Mutating a nanobody against Campylobacter FliJ

A phenylalanine, with valine and glutamine neighbours on the same helix, was the most distinctive residue of this site on the Campylobacter flagellar protein FliJ. All structures and binding effects below were predicted by a model, so experiments might show something different.

Target sequence: MKTKYSSVLKVKKQALDKAESTLSKARNRQRQSELELELALKQYEEIKLPSSGSVQNLRQSLEFLDVARVFKEEKKQRVELSKKEVAHYQMLYKKANLEYEKIKYLESEELKELQKKLKKEEEKFIDEIAISRHFYGEKTND

Starting nanobody: QVQLVESGGGLVQPGRSLRLSCAASGYTLSYSAAAWYRQAPGKQRELVASIFILDFTRYADSVKGRFTISRDNGKNTVYLQMNSLKPEDTAVYYCNVKNNKYWGQGTQVTVSS

This is the structural model for those sequences.
Amino acid sequence: MKTKYSSVLKVKKQALDKAESTLSKARNRQRQSELELELALKQYEEIKLPSSGSVQNLRQSLEFLDVARVFKEEKKQRVELSKKEVAHYQMLYKKANLEYEKIKYLESEELKELQKKLKKEEEKFIDEIAISRHFYGEKTND
Amino acid sequence: QVQLVESGGGLVQPGRSLRLSCAASGYTLSYSAAAWYRQAPGKQRELVASIFILDFTRYADSVKGRFTISRDNGKNTVYLQMNSLKPEDTAVYYCNVKNNKYWGQGTQVTVSS
């Protein structure tokens, strides 16, 4: 049964599905960035300063530590950016869902009114049949 | 017991290529930084290339574009592909892991006409 909202509801459902897909992709990117940060942290924790040795050994160890630290910080920033991306698309998904549900509610109210009209027309038709049998049946002769 | 076994060195003409290998045993390379250093006669040991997790790499300016560091975690091995070799690349090349804690014995690379 179609209502005046059917085509709009179809468009809103498509927009909602698209927003859901976009949000899902952003969540996948967040999970990937979190995995990369975990690996960068593990590498950083593996790098130990020597307990003894030359100044050259210490300098070389500090160079490796600094590179690993910078890499870790870059991955940390990537995670923070991915969180903002997910929050943005989650907000857009919520908006699309609200619009869809609003139109769906209006359609359900129209369907209730249509059912009331059909029931009323059925009662009117039944009454007309009964009146017709009473009125015209008595006039048939025969 | 950690052991690093280096191979692939030799005598080559300028412009040619060599591939160095550093196979590790007793130590898993997956989460460690690894590096190649070189030491020419009468000079200090210098960092040539390093590789970090996610195959992030760093190179000395003198070898950038010519050398490539890589690793194969399945073989627990680090490689140095050396292209367009120059006489100035002549040195003993050392493999290093765990931030200067474990070193190989070195492999000689000689680039000479």

Numbering runs sequentially along each chain, with no antibody scheme. Each variant was made from, and compared with, the best design so far, called the baseline. Initially that was the starting nanobody, which could not be placed reliably on FliJ.

The first variant combined Ser32→Gln in CDR1 with Asn99→Ser in CDR3, and predicted affinity was about unchanged. Gln32 hydrogen-bonded to target Glu46, while Ser99 only grazed target Ile47, Lys48 and Phe64. These contacts brought no clear advantage, and neither mutation was kept.

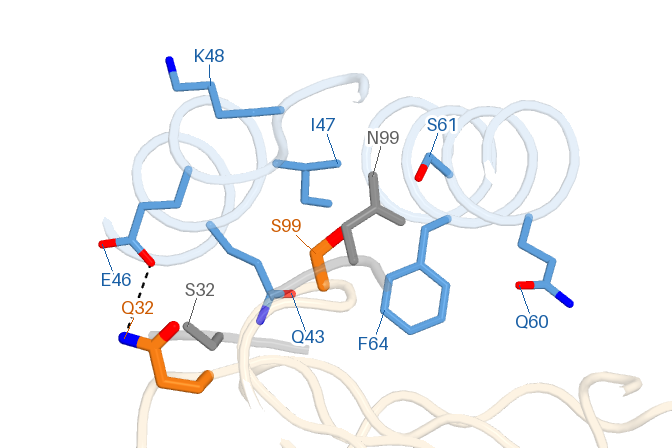
Ser32→Gln and Asn99→Ser, with old side chains gray, new ones orange, and target residues including Glu46, Ile47 and Phe64 blue. Dashes in these pictures mark polar contacts in a single prediction; the text follows the consensus of the predictions, so the two can differ.

Ile53→Asp in CDR2 with Asn100→Asp in CDR3 lowered predicted affinity. Carboxylates are costly to bury, but with no dependable pose before or after, that explanation remained a guess.

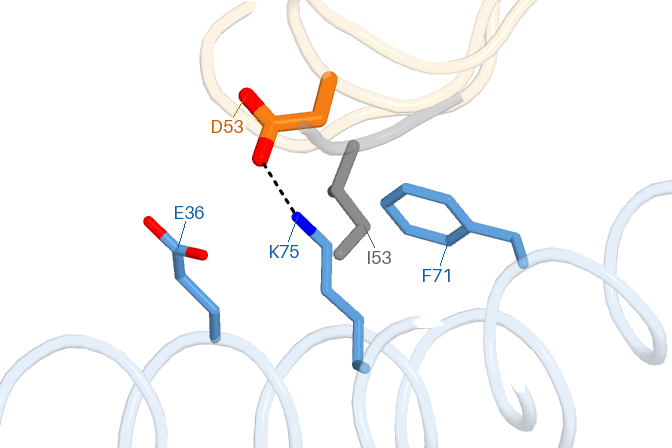
Ile53→Asp with target Glu36, Phe71 and Lys75, the old binder overlaid on the new pose.

Asn99→Tyr alone was expected to bind about as well as the baseline. Adding this aromatic ring to CDR3 left the nanobody's placement uncertain.

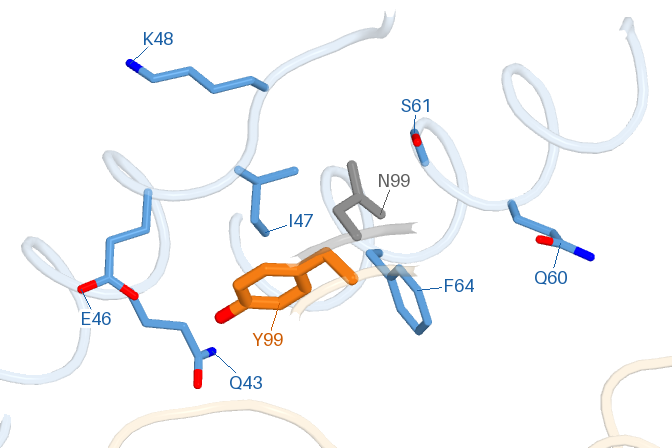
Asn99→Tyr with target Ile47, Gln60 and Phe64.

Pairing Tyr27→Arg in CDR1 with Asn99→Met made little difference to predicted affinity. There were again no trustworthy contacts to interpret.

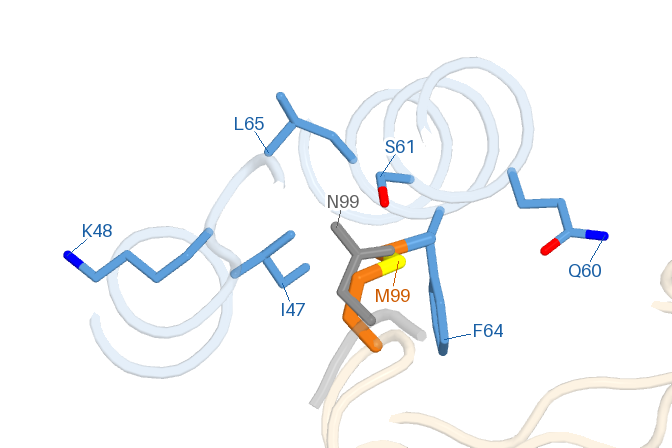
Asn99→Met with target Ile47, Ser61 and Phe64.

With Leu54→Ala and Phe56→Leu, both in CDR2, the nanobody was expected to be a weaker binder. Both mutations removed hydrophobic surface, which may have mattered, though no settled pose supported the idea.

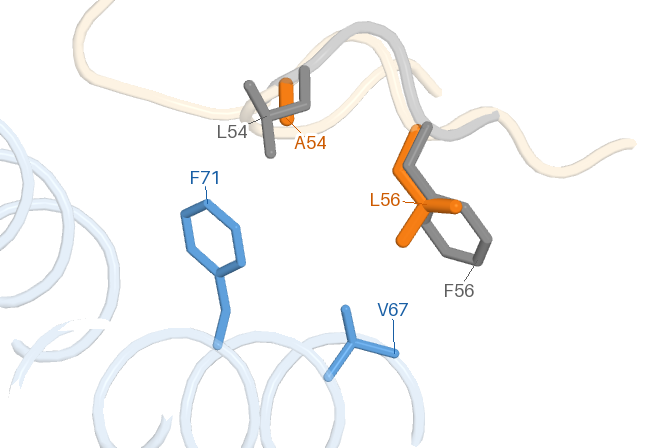
Leu54→Ala and Phe56→Leu with target Val67 and Phe71, the old binder overlaid on the new pose.

At the same positions, Leu54→Trp and Phe56→Ala gave lower predicted affinity. This moved the aromatic bulk along the loop, but the complex stayed too uncertain to show which change hurt.

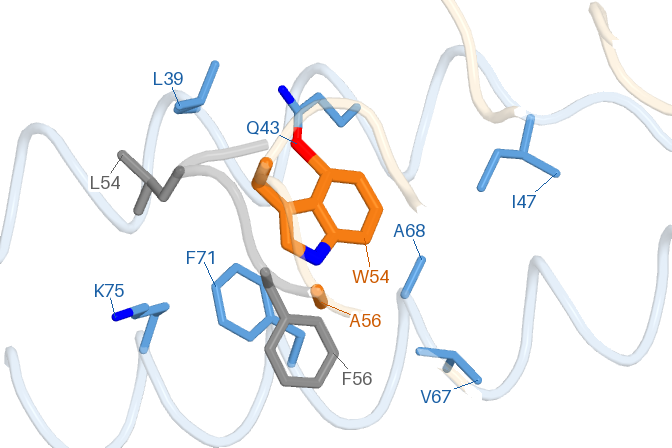
Leu54→Trp and Phe56→Ala with target Leu39, Val67 and Phe71.

Lys98→Gly with Asn99→Ser in CDR3 left predicted affinity roughly level. Ser99 rested against target Ile47 and Phe64, and Gly98 had no consistent partner. The starting sequence remained the baseline.

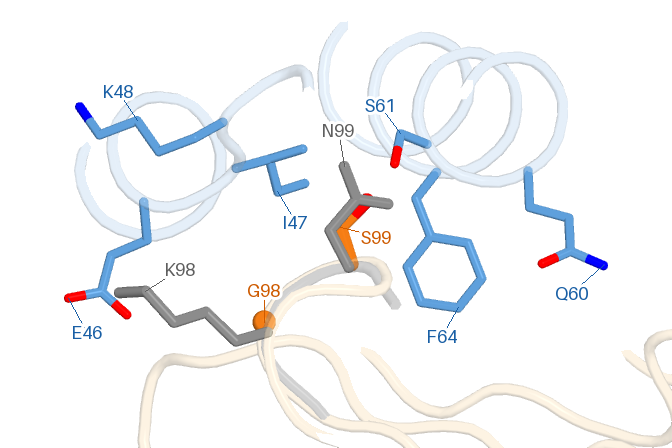
Lys98→Gly and Asn99→Ser with target Ile47, Ser61 and Phe64.

Ala33→Leu, a single mutation in CDR1, raised predicted affinity. The nanobody now had a defined pose, with Leu33 against target Ile47 and Phe64. Leucine's longer, branched side chain probably reached a hydrophobic patch that alanine's methyl group could not cover. Since nothing else was mutated, the gain belonged to Leu33, and this variant became the baseline.

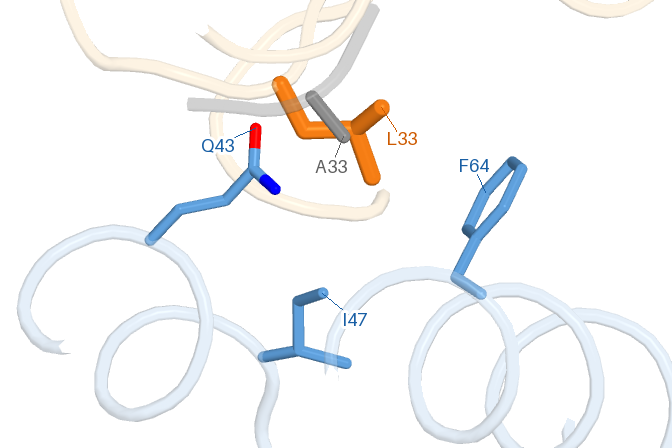
Ala33→Leu with target Gln43, Ile47 and Phe64.

Next came Phe56→Lys and Arg58→Val in CDR2, and the result was expected to be a stronger binder. Previously Phe56 had lain against target Val67, which Arg58 only brushed. Now Val58 covered Val67, and Lys56 lay against target Phe71. A compact hydrophobic residue plausibly suited Val67 better than arginine did, and lysine's methylene chain can sit along an aromatic ring.

The gain came despite losses elsewhere: binder Tyr27 and Ser32 gave up hydrogen bonds to target Glu46, and binder Ile53 left target Ala40. Both mutations joined Leu33 in the baseline, their separate contributions unknown.

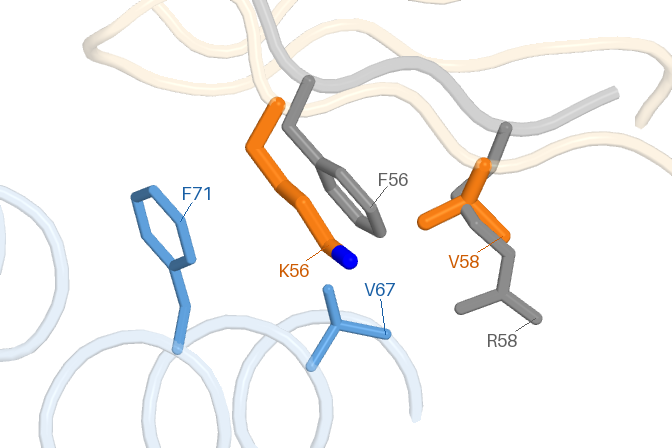
Phe56→Lys and Arg58→Val with target Val67 and Phe71.

Ala34→Met in CDR1 with Asn99→Tyr made predicted affinity much lower. In the baseline, Ala34 had no regular contact with FliJ, while Asn99 hydrogen-bonded to target Ser61 and the backbone of target Lys48. The variant had no reliable pose. Methionine may have disturbed the nanobody's own packing next to Leu33, but that could not be separated from the loss of asparagine.

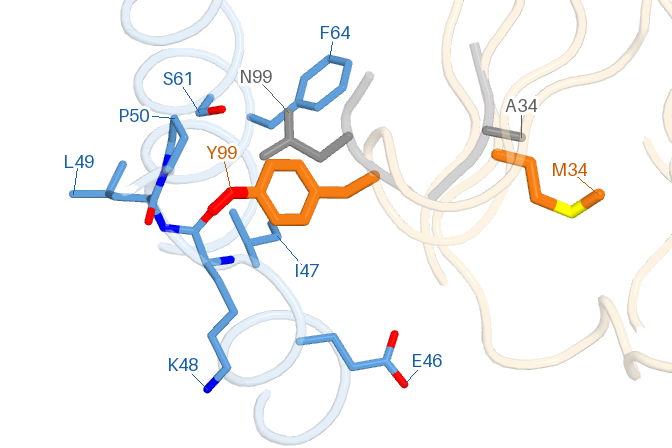
Ala34→Met and Asn99→Tyr with target Lys48, Ser61 and Phe64.

The variant carrying Ser32→Arg and Phe52→Leu was expected to be a far weaker binder. Ser32 had only skimmed target Gln43, whereas Phe52 in CDR2 had bridged target Gln43, Phe64 and Val67. No clear binding mode survived. Leucine may have been too small to replace the ring, or arginine too large for its position.

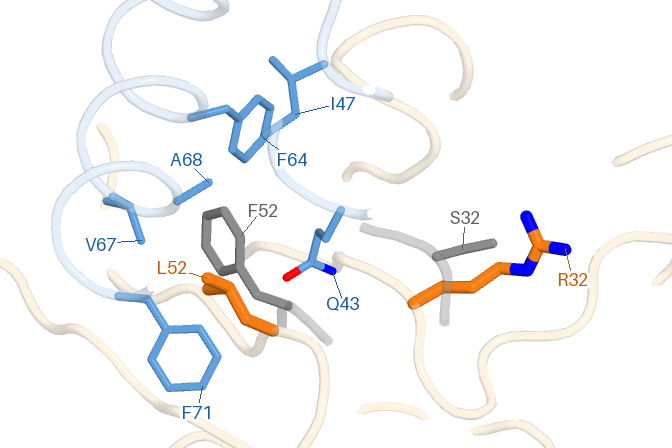
Ser32→Arg and Phe52→Leu with target Gln43, Phe64 and Val67.

For Asn99→Tyr with Lys101→Glu, predicted affinity fell sharply. The asparagine that had bonded to target Lys48 and Ser61 was gone, and the pose became uncertain. Lys101 had made no lasting contact with FliJ, so the contacts did not reveal what the charge reversal contributed.

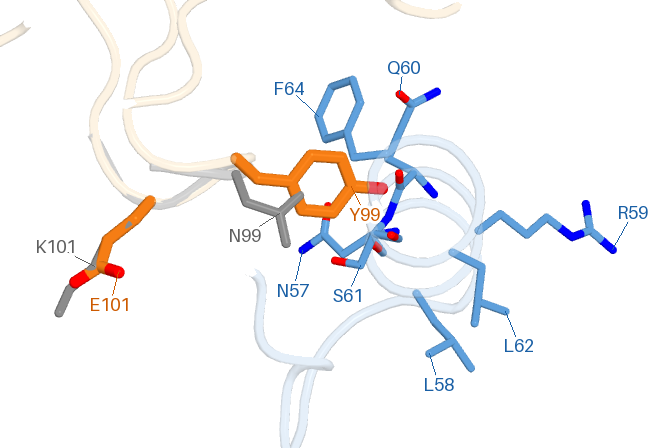
Asn99→Tyr and Lys101→Glu with target Asn57, Ser61 and Phe64, the variant overlaid on the earlier pose.

Phe52→Ile with Val58→Ile gave a much lower predicted affinity. Both old residues had touched target Val67, with Phe52 also reaching Gln43 and Phe64, and the variant could not be placed with confidence. Both aliphatic replacements for Phe52 had now accompanied large losses, suggesting that its broad, flat ring mattered, although neither was tested alone.

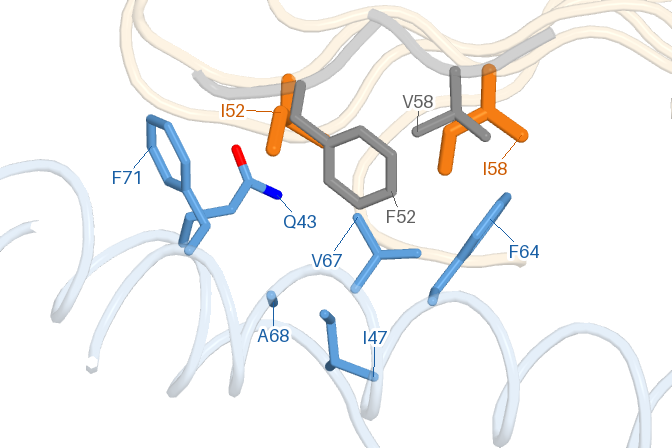
Phe52→Ile and Val58→Ile with target Gln43, Phe64 and Val67.

Combining Leu33→Met with Asn99→Gly was expected to yield a much weaker binder. It replaced both the leucine on target Ile47 and Phe64 and the side chain bonding to target Lys48 and Ser61, and the defined pose disappeared. Methionine's flexible side chain and glycine's flexible backbone may each have loosened the fit. The baseline stayed as it was.

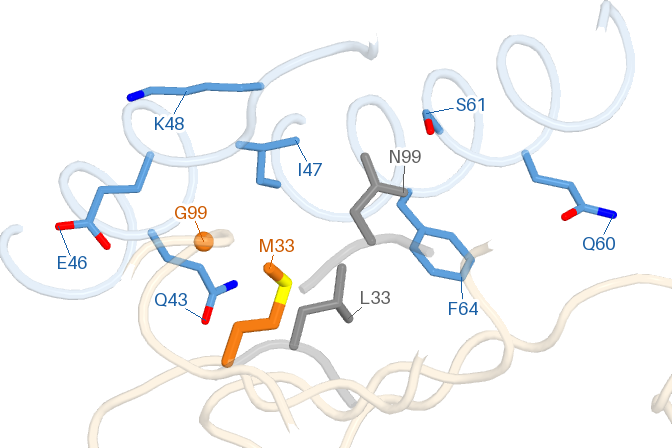
Leu33→Met and Asn99→Gly with target Ile47, Lys48, Ser61 and Phe64.

With Asn99→Tyr and Asn100→Pro, predicted affinity was higher. In place of asparagine's bonds to target Lys48 and Ser61, Tyr99 hydrogen-bonded to target Asn57 and settled against Gln60 and Phe64. Asn100 had lightly touched target Asn57, while Pro100 had no steady partner. Binder Leu33 also lost its contact with target Ile47.

Tyrosine offers a ring and a hydroxyl, which suits such a mixed aromatic and polar surface. Yet it had been neutral in the starting sequence and part of two large losses since. Proline might have shaped CDR3 so that the ring fitted, but it was never tried alone. Both mutations entered the baseline.

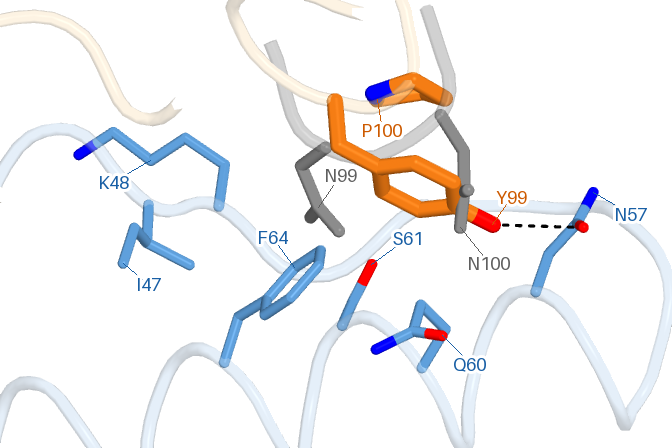
Asn99→Tyr and Asn100→Pro with target Asn57, Gln60 and Phe64.

Tyr31→Phe in CDR1, together with the reversion Tyr99→Asn, lowered predicted affinity. Phe31 preserved the contact with target Leu39 and the backbone hydrogen bond to target Gln43. Asn99 still touched target Phe64 but lacked tyrosine's contacts with Asn57 and Gln60, although binder Tyr37 now reached Gln60. The contacts therefore pointed to position 99 as the likelier cause.

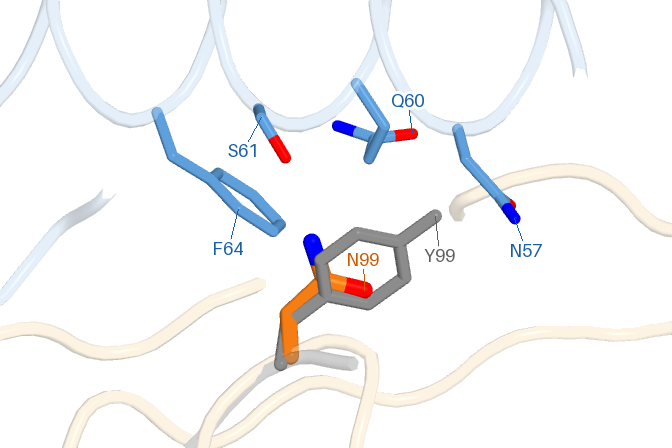
Tyr99→Asn with target Asn57, Gln60 and Phe64.

Ile53→Ser with Tyr99→His was expected to make a weaker binder. Ser53 kept isoleucine's packing and backbone bond with target Gln43 and added a further hydrogen bond to it, but lost target Leu39. His99 stayed on target Phe64, trading Asn57 and Gln60 for a hydrogen bond and packing with Ser61, while binder Leu33 regained target Ile47. The new contacts apparently did not repay the loss of those made by the larger side chains.

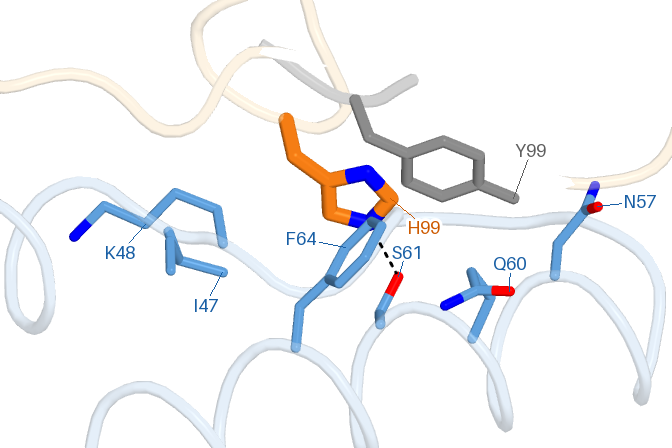
Tyr99→His with target Asn57, Gln60, Ser61 and Phe64.

After Tyr31→Trp and Leu54→Tyr, predicted affinity was far lower. Tyr31 had sat against target Leu39, and Leu54 against target Glu36 and Phe71. The bulkier replacements may have crowded this end of the site, but there was no credible pose in which to check.

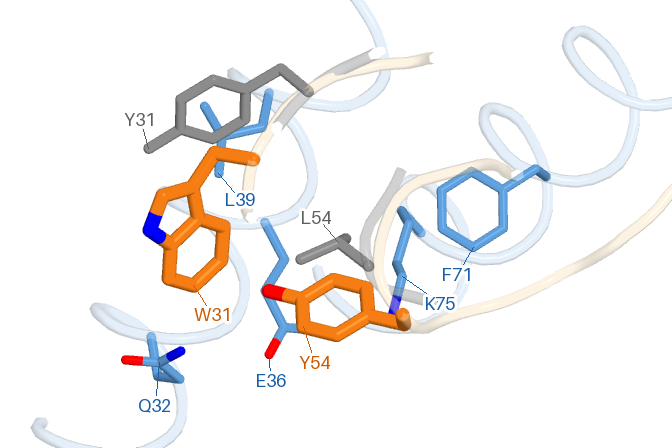
Tyr31→Trp and Leu54→Tyr with target Glu36, Leu39 and Phe71.

The best design overall carried Ala33→Leu, Phe56→Lys, Arg58→Val, Asn99→Tyr and Asn100→Pro. It was expected to be a far stronger binder than the starting nanobody, and its interface was predicted with moderate confidence.

Final sequence: QVQLVESGGGLVQPGRSLRLSCAASGYTLSYSLAAWYRQAPGKQRELVASIFILDKTVYADSVKGRFTISRDNGKNTVYLQMNSLKPEDTAVYYCNVKYPKYWGQGTQVTVSS

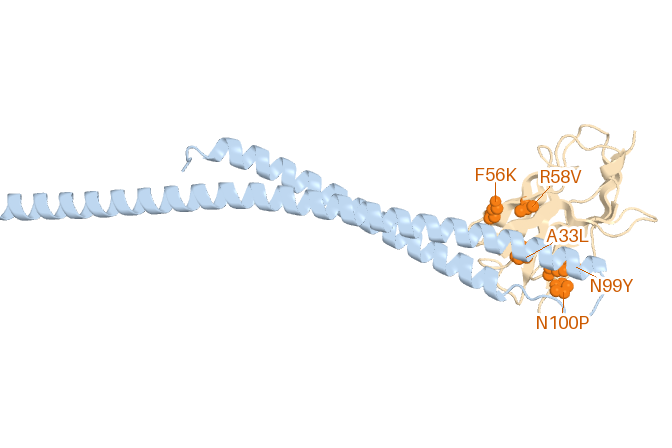
The whole final complex, with FliJ pale blue, the nanobody pale orange, and side chains that differ from the start as orange spheres.

Taken together, the predictions favored covering FliJ's hydrophobic helical surface, with hydrogen bonds to the polar residues alongside. Target Phe64 was the hub, surrounded by binder Leu33, Phe52, Tyr99 and framework Leu47. Leucine at 33 had the cleanest support. Paired mutations suggested an aromatic ring at 52, and tyrosine at 99, bonded to target Asn57, when proline followed it. Further along, they favored a small hydrophobic residue at 58 for target Val67, together with lysine at 56 for target Phe71. Binder Tyr31 and Ile53 covered target Leu39 and made backbone hydrogen bonds to target Gln43, while binder Leu54 spanned target Glu36 and Phe71.

The changes to avoid, all inferred from paired mutations, were aliphatic residues at binder position 52, small polar or acidic ones at 53, and either alanine or a large aromatic at 54. Extra bulk or a new hydrogen bond did not reliably raise predicted affinity, and position 99 had to be judged together with the rest of the sequence.